# Mutating an antibody Fv against YneJ

The target was the transcriptional regulator YneJ from Enterobacteriaceae.

Target sequence: MDLTQLEMFNAVAEAGSITQAAAIVHRVPSNLTTRLRQLETELGVDLFIRENQRLRLSPAGHNFLRYSQQFSR

Starting Fv: VH: QLQLQESGPGLVKPSETLTLTCTVSGGSSIFLFVRDVWIRQPPGKGLEWIGHIIFPVFTNYNPSLKSRVTVSVDTSKNQFSLKLNSVAATDTALYYCARTSLFEGLKDQDIWGQGTLVTVSS VL: QSALTQPASVSGSPGQSITISCTGTSSDFGDDNPLSWYQQHPGKAPELMIYKDSNRASGVSDRFSGSKSGNTASLTISGLQAEDEADYYCSSQTSNYNDVFGGGTKLTVL

The two are predicted to dock like this:
């Protein structure tokens, strides 16, 4: 886990889209997908629910967002 | 210096509940984005992961123990705890608590307690 | 729970290089699952030697090196010394987010 992964998580949570979040954090979408999957693996939970090409926060994702935003300030 | 110390009973009767506490002292006692772990080692045997908590969100338990184990955190006391229900002689072991940071550059700081021996005997 | 497989024992003479293997399945060694190595002397708590496959923990001699390829990780100890005689454990996270230890390897320095 690093601050870059937390920034990527926050951007996806706000944008609801990997493509839009990737533009915000100046990365390619595949890099975001890989880095966020690494974060989920390290935490041992899925932070997102994938439905019809859209990402939504899981219950764990909503809880994680509170703490991730504290580190981004 | 951050330090971890296990505490609890040295002797527990079969079918009872084992409760162990790990007290975190020294430095800033921040529980966010750390992995607090319980490990045991039966006499003369290898290490066995019991479970861990990433406060406040994520717990994972050894599948062989999952029905009997709970890990919890009390941030007001700078403690995390292990509860193991319905103990048997096979739960006799040296019990360790440990902490690892999830942040890159701090993962080389894996801190263990000294361990506490728990004997399950009539 | 799938265990990581380690040899029960390995031996070497002072000054030799030895390698301890740790073999798992793809579920034990997913692409993002870091592997660690621990050293345990008798009567002591385990100490972290290697984390994230190949990084040495602070204060660990450069005689210790870690690698991972496919489903096999290796701990190599060069310039073997009497103080290296200990039990060694690998540890990883499975794809089900469970932590796992290998069975341990007793290193004997002859």
């Amino acid at each position: 886990m690093d601050l870059t992964q937390l920034e990527m998580f926050n951007a996806v949570a706000e944008a609801g889209s990997i493509t839009q979040a990737a533009a915000i954090v100046h990365r390619v979408p595949s890099n975001l997908t890989t880095r966020l999957r690494q974060l989920e693996t390290e935490l041992g939970v899925d932070l997102f629910i994938r439905e019809n090409q859209r990402l939504r926060l899981s219950p764990a994702g909503h809880n994680f967002l509170r703490y991730s935003q504290q580190f981004s300030r | 210096q951050l330090q971890l110390q296990e505490s609890g009973p040295g002797l527990v009767k079969p079918s009872e509940t084992l409760t162990l506490t790990c007290t975190v002292s020294g430095g800033s006692s921040i529980f966010l984005f750390v992995r607090d772990v319980w490990i045991r080692q039966p006499p003369g045997k290898g290490l066995e992961w019991i479970g861990h908590i990433i406060f406040p969100v994520f717990t994972n338990y050894n599948p062989s123990l999952k029905s009997r184990v709970t890990v919890s955190v009390d941030t007001s006391k700078n403690q995390f705890s292990l509860k193991l229900n319905s103990v048997a002689a096979t739960d006799t072991a040296l019990y360790y608590c440990a902490r690892t940071s999830l942040f890159e550059g701090l993962k080389d700081q894996d801190i263990w307690g000294q361990g506490t021996l728990v004997t399950v005997s009539s | 729970q799938s265990a990581l497989t380690q040899p029960a024992s390995v031996s070497g003479s002072p000054g030799q290089s030895i390698t301890i293997s740790c073999t798992g399945t793809s579920s034990d060694f997913g692409d993002d699952n870091p592997l660690s190595w621990y050293q345990q002397h008798p009567g002591k708590a385990p100490e972290l030697m290697i984390y994230k496959d190949s990084n040495r923990a602070s204060g660990v001699s450069d005689r210790f090196s870690g690698s991972k390829s496919g489903n096999t990780a290796s701990l190599t100890i060069s310039g073997l010394q009497a103080e290296d005689e200990a039990d060694y454990y690998c540890s990883s996270q499975t794809s089900n987010y469970n932590d796992v230890f290998g069975g341990g390897t007793k290193l004997t320095v002859l």

All structures and binding outcomes here were predicted by a computer model, and none was measured.

## The heavy-chain loops and the light-chain edge

Round 1 combined R35K+F103L in the heavy chain (HC; each chain is numbered sequentially), and the predicted effect was negative. HC R35 in CDR-H1 had hydrogen-bonded to the backbone of target E42, while HC F103 in CDR-H3 had rested against target M1, D2 and F71. The variant could not be placed reliably, and neither mutation could be blamed alone. The starting design remained the current lead.

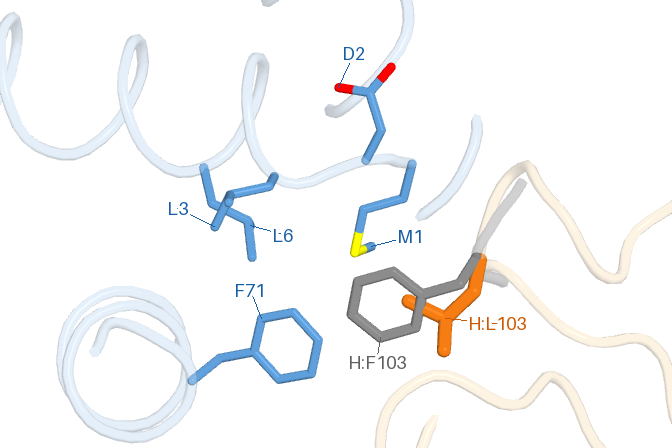
HC F103L near target M1, D2 and F71, with the old side chain gray, the new one orange and target residues blue. Throughout, dashed lines are the polar contacts of just the one model drawn; only those that persist from model to model count as bonds in the text.

Round 2 tried Q93D in CDR-L3 of the light chain (LC), which was expected to reduce affinity. The glutamine had only grazed target T41 and E42. No dependable binding mode emerged for the aspartate, whose negative charge may have been repelled by E42.

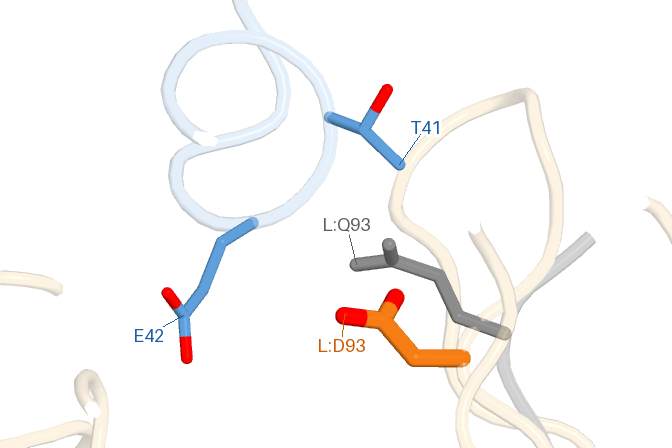
LC Q93D, overlaid on the lead's pose beside target T41 and E42.

In round 3, HC T100R was predicted to be neutral and was not kept. Neither residue at this CDR-H3 position held a consistent target contact. Elsewhere, HC L32 left target F71, HC F58 left target L43, and HC K107 lost its salt bridge to target E42. The contacts did not explain why these losses cost so little.

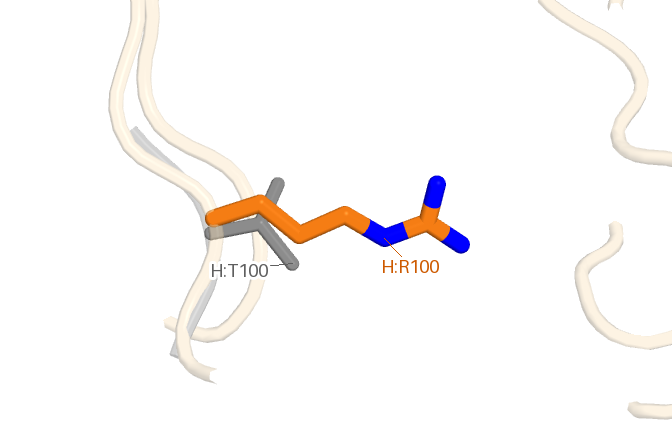
HC T100R, with no target residue near enough to draw.

Round 4 introduced HC F58S+F103W, leaving the Fv less likely to bind, by the model. HC F58 in CDR-H2 had covered a hydrophobic patch formed by target L43, V45, A60 and F64. Serine may have left it uncovered, or tryptophan may have crowded the region around target M1, but the variant's geometry was too uncertain to tell.

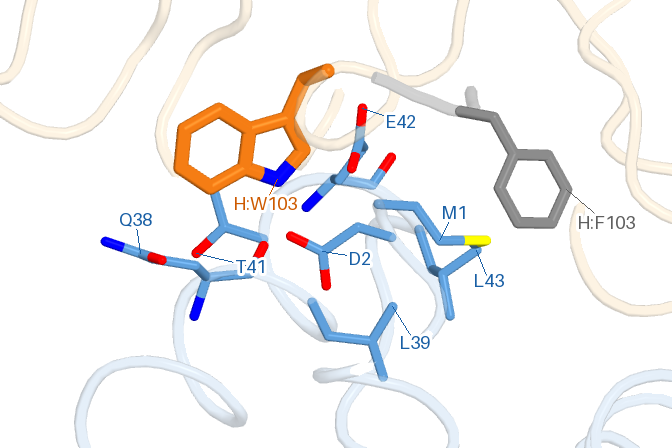
HC F103W, overlaid on the lead's pose near target M1, D2, L39 and E42.

LC N33T+Y97L, in round 5, was predicted to be deleterious. LC N33 in CDR-L1 had no lasting contact, whereas LC Y97 in CDR-L3 had lain against target T41, G44 and V45. Losing the ring seemed the likelier cause, although the mutations came together and yielded no trustworthy complex.

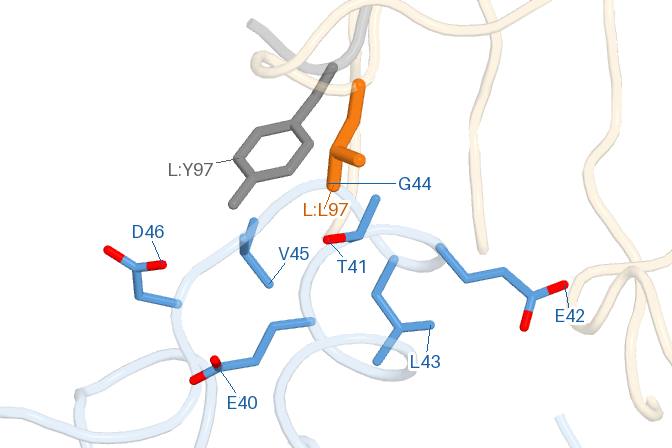
LC Y97L, overlaid on the lead's pose along target E40 to D46.

## The hydrophobic face and its polar rim

Round 6 tested HC F33Y, with a negative predicted effect. This CDR-H1 phenylalanine had nestled among target M1, F64, Y67 and F71. The tyrosine's placement was unresolved, but burying a hydroxyl in such nonpolar surroundings is costly unless it finds a hydrogen-bond partner, which could account for the result.

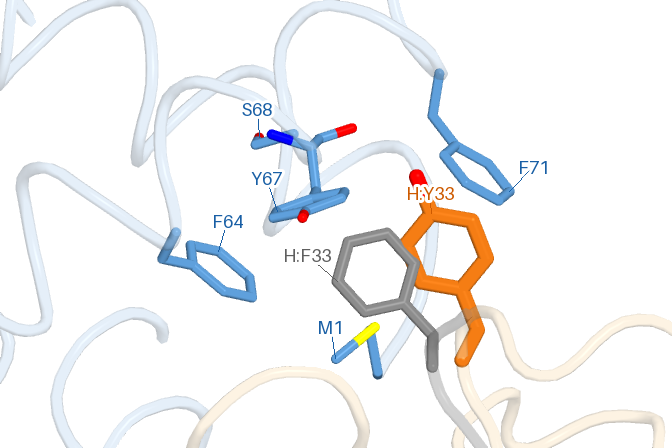
HC F33Y, overlaid on the lead's pose among target M1, F64, Y67 and F71.

The round 7 pair, HC V57T+K107N, was expected to reduce affinity. HC V57 had touched target N63, and HC K107 had formed the salt bridge with target E42. Threonine added polarity and asparagine removed a charge. Either might have mattered, and the model gave no clear arrangement to inspect.

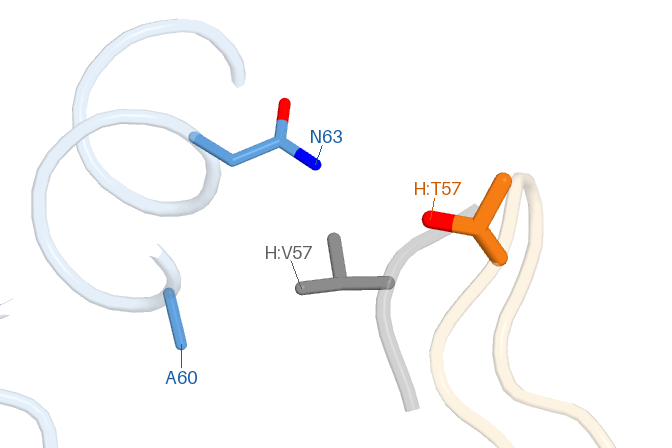
HC V57T, overlaid on the lead's pose near target A60 and N63.

With HC F58M in round 8, the model judged binding less likely. It could not position the variant with confidence, even though methionine is nonpolar. The patch at target L43, V45, A60 and F64 therefore seemed to favor a broad, rigid ring over a flexible chain.

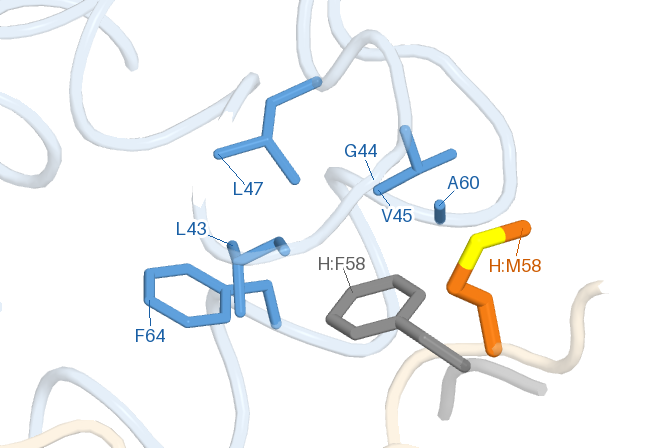
HC F58M beside target L43, V45, A60 and F64.

Round 9 made LC Y97Q, which was predicted to be deleterious. Glutamine can form hydrogen bonds, but it lacks the aromatic face that tyrosine had laid over target T41, G44 and V45. Its own contacts were uncertain, though the result suggested that polarity could not replace the ring.

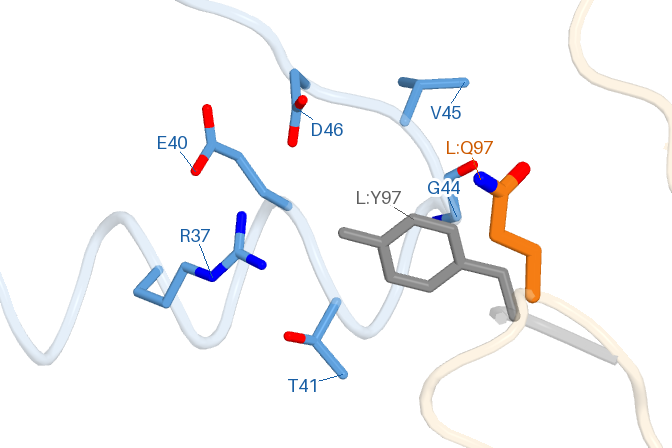
LC Y97Q, overlaid on the lead's pose near target T41, G44, V45 and D46.

For HC E104I in round 10, the predicted effect was negative. This CDR-H3 residue had made a backbone-to-backbone hydrogen bond with target M1. Isoleucine could in principle do the same, so that contact did not explain the loss. The variant had no settled pose, and its branched side chain may have altered the loop's shape.

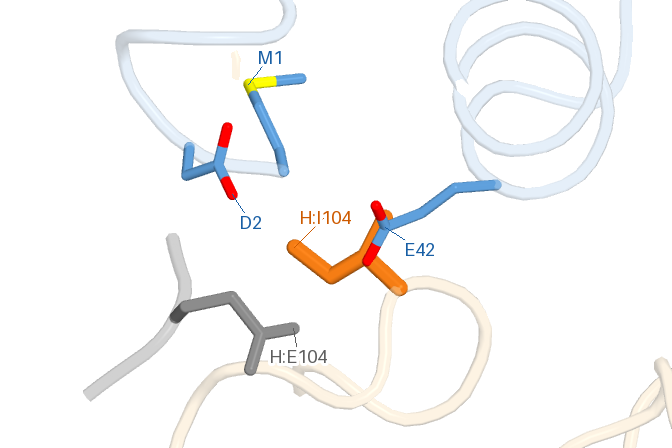
HC E104I, overlaid on the lead's pose near target M1, D2 and E42.

Round 11 brought HC F58N, and affinity was expected to fall. No convincing complex formed in the model. Small, polar asparagine was presumably a poor cover for target L43, V45, A60 and F64, consistent with the preference for a ring suggested by serine and methionine.

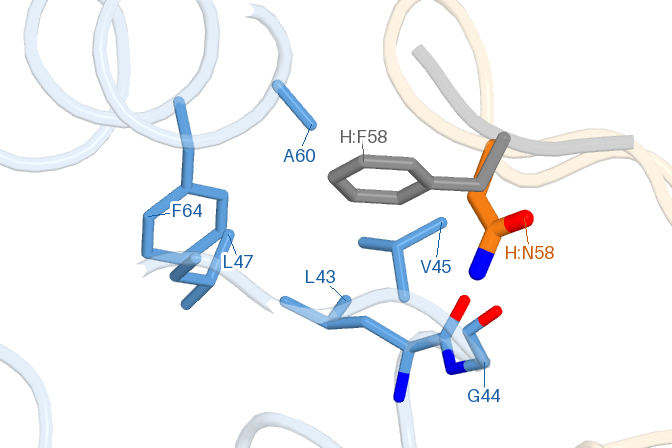
HC F58N, overlaid on the lead's pose beside target L43, V45, A60 and F64.

In round 12, HC R35K+E104S was predicted to be deleterious. The original residues had hydrogen-bonded to the backbones of target E42 and M1, respectively. Lysine's shorter reach or a looser loop with serine might have disturbed those bonds, but the new contacts could not be established. The starting design was still the current lead.

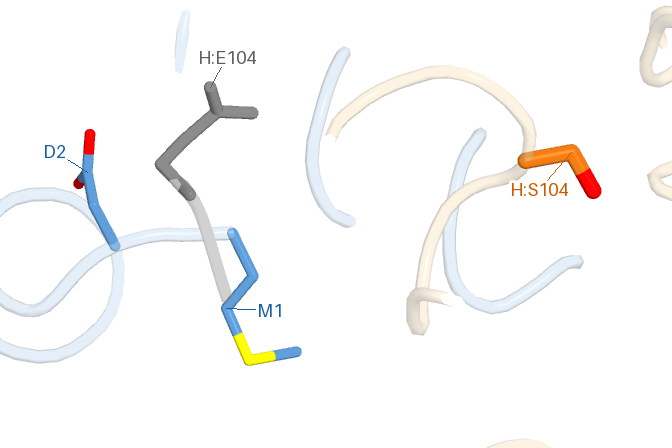
HC E104S, overlaid on the lead's pose near target M1 and D2.

## CDR-H2 and the surrounding loops

Round 13 tested HC P56V, which was expected to enhance affinity greatly. The proline had leaned on target Y67, yet the valine made no persistent contact. Instead, HC F55 gained packing against target F64, LC D32 formed a salt bridge with target R37, and LC P34 met target T41. Meanwhile, HC L32 lost target F71, and HC F33 lost target F64 and Y67.

Proline restricts the backbone, so replacing it may have let CDR-H2 relax and the Fv settle differently. A mutation can thus act through other residues' contacts. This variant became the current lead.

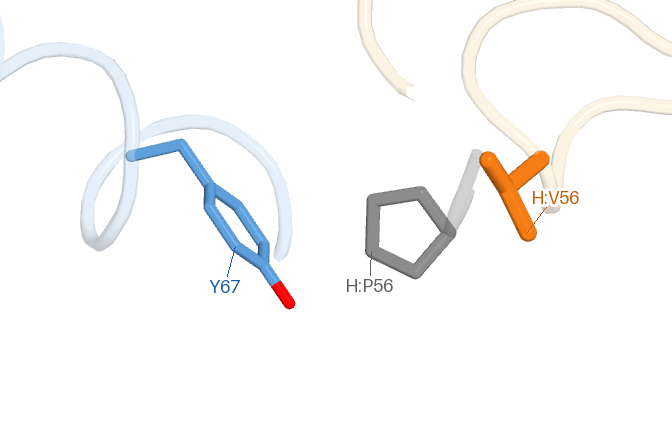
HC P56V beside target Y67.

Round 14 added HC V57I + LC T94A, and the predicted effect was positive. Valine had only brushed target N63 in the current lead, whereas the larger isoleucine packed against it. LC position 94 had no regular contact before or after. HC K107 took over from LC K52 as the salt-bridge partner of target E42, while the recent LC D32 and P34 contacts disappeared.

Better filling near target N63 was a plausible cause, although neither mutation was tested alone. Both were carried forward in the current lead.

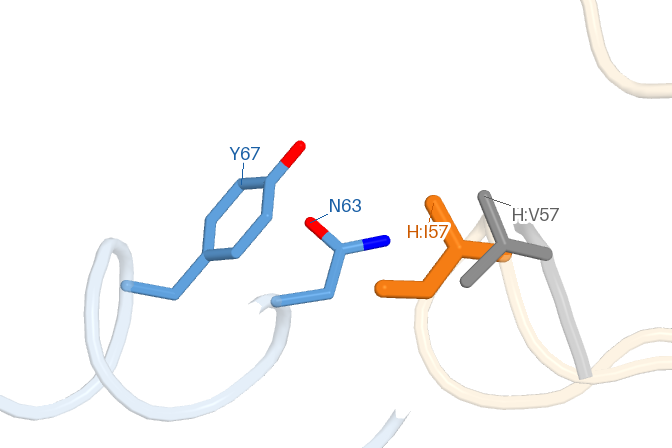
HC V57I near target N63 and Y67.

HC R35K+I54L, in round 15, made the Fv far less likely to bind, by the model. HC R35 by then only skimmed target E42, and lysine lost even that. At HC position 54, both isoleucine and leucine contacted target L43. These small differences did not explain so large a drop.

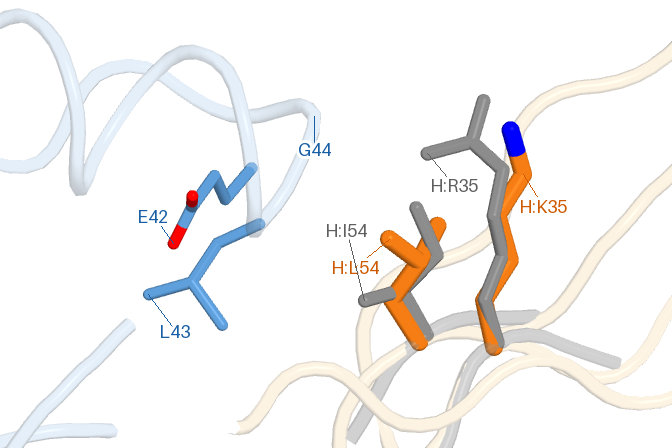
HC R35K+I54L near target E42, L43 and G44.

Round 16 took HC I54L alone, and it was predicted to be strongly deleterious. Isoleucine had sat against target L43, and this time the leucine variant could not be placed reliably. Moving the side-chain branch by one carbon was enough to do harm, suggesting a strict shape requirement that could also account for round 15.

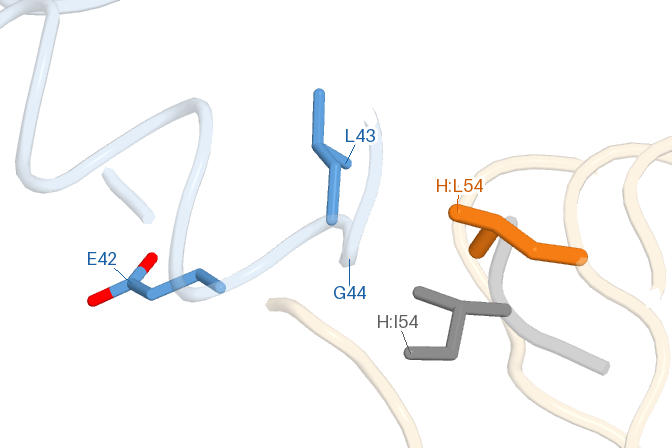
HC I54L near target E42, L43 and G44.

In round 17, LC Y97F was expected to reduce affinity sharply. In the current lead, the tyrosine spanned target E40, T41, G44, V45 and D46 and hydrogen-bonded to D46. Phenylalanine kept the ring without the hydroxyl, and its binding mode was unresolved. Together with the earlier leucine and glutamine variants, this suggested that the site needed both features.

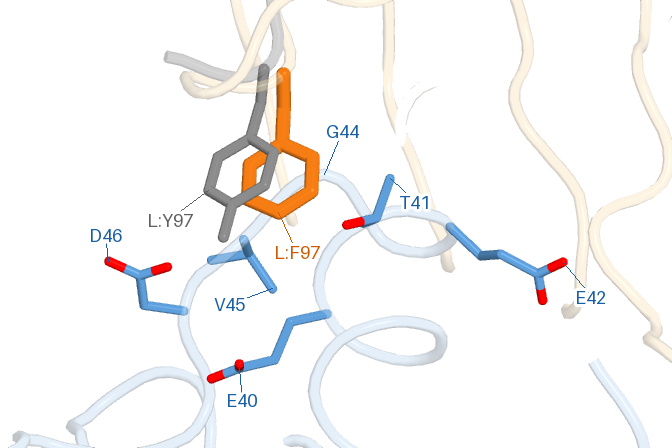
LC Y97F, overlaid on the lead's pose near target E40, T41, G44, V45 and D46.

Round 18 paired HC I54L+F55A, with a strongly negative predicted effect. Leucine still met target L43, but alanine scarcely reached it, whereas HC F55 had covered target L43, F64 and Y67. The Fv shifted, bringing HC F33 onto target L6 and taking LC Y97 off target V45. HC N60 and LC Q93 lost their hydrogen bonds to the backbones of target G44 and T41. Because HC I54L had been so damaging alone, the cost of removing the ring remained unknown.

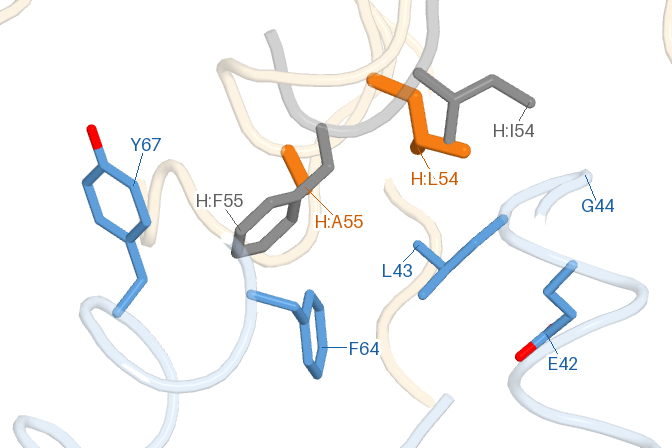
HC I54L+F55A near target L43, F64 and Y67.

## The whole interface

The best design was the round 14 lead, carrying HC P56V+V57I and LC T94A. By the model, it was far more likely to bind than the starting Fv, and its interface was predicted with confidence.

Final Fv: VH: QLQLQESGPGLVKPSETLTLTCTVSGGSSIFLFVRDVWIRQPPGKGLEWIGHIIFVIFTNYNPSLKSRVTVSVDTSKNQFSLKLNSVAATDTALYYCARTSLFEGLKDQDIWGQGTLVTVSS VL: QSALTQPASVSGSPGQSITISCTGTSSDFGDDNPLSWYQQHPGKAPELMIYKDSNRASGVSDRFSGSKSGNTASLTISGLQAEDEADYYCSSQASNYNDVFGGGTKLTVL

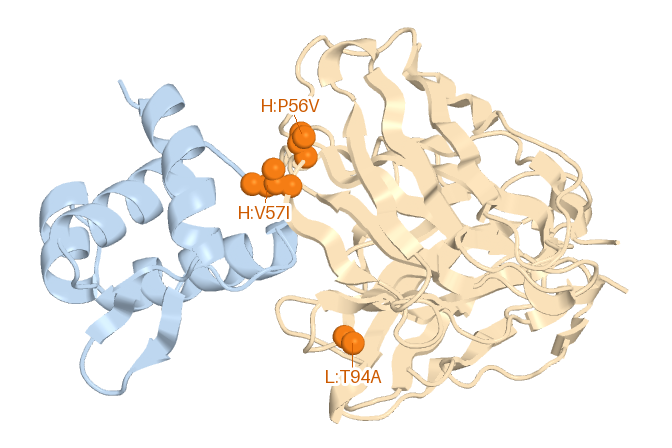
The final complex, with the target pale blue, the binder pale orange and side chains that differ from the start as orange spheres.

The predictions favored closely fitting nonpolar side chains on YneJ's hydrophobic face: phenylalanine at HC 58 over target L43, V45, A60 and F64, isoleucine at HC 54 against target L43, and phenylalanine at HC 33 by target M1 and F71. HC L32, F55 and I57 extended this surface, though their individual contributions were not isolated. Valine was much preferred to proline at HC 56, probably for its effect on the loop.

At the rim, the model favored tyrosine at LC 97, with its ring over target T41, G44 and V45 and a hydrogen bond to D46. The best design also held the target backbone at M1 through HC L102 and E104, at G44 through HC N60, and at T41 through LC Q93. HC K107 supplied a positive charge for target E42, which also lay close to the like-charged HC E104.

The predictions argued against a hydroxyl at HC 33, leucine at HC 54, smaller or flexible replacements for the ring at HC 58, isoleucine at HC 104, aspartate at LC 93, and removing either the ring or the hydroxyl of LC Y97.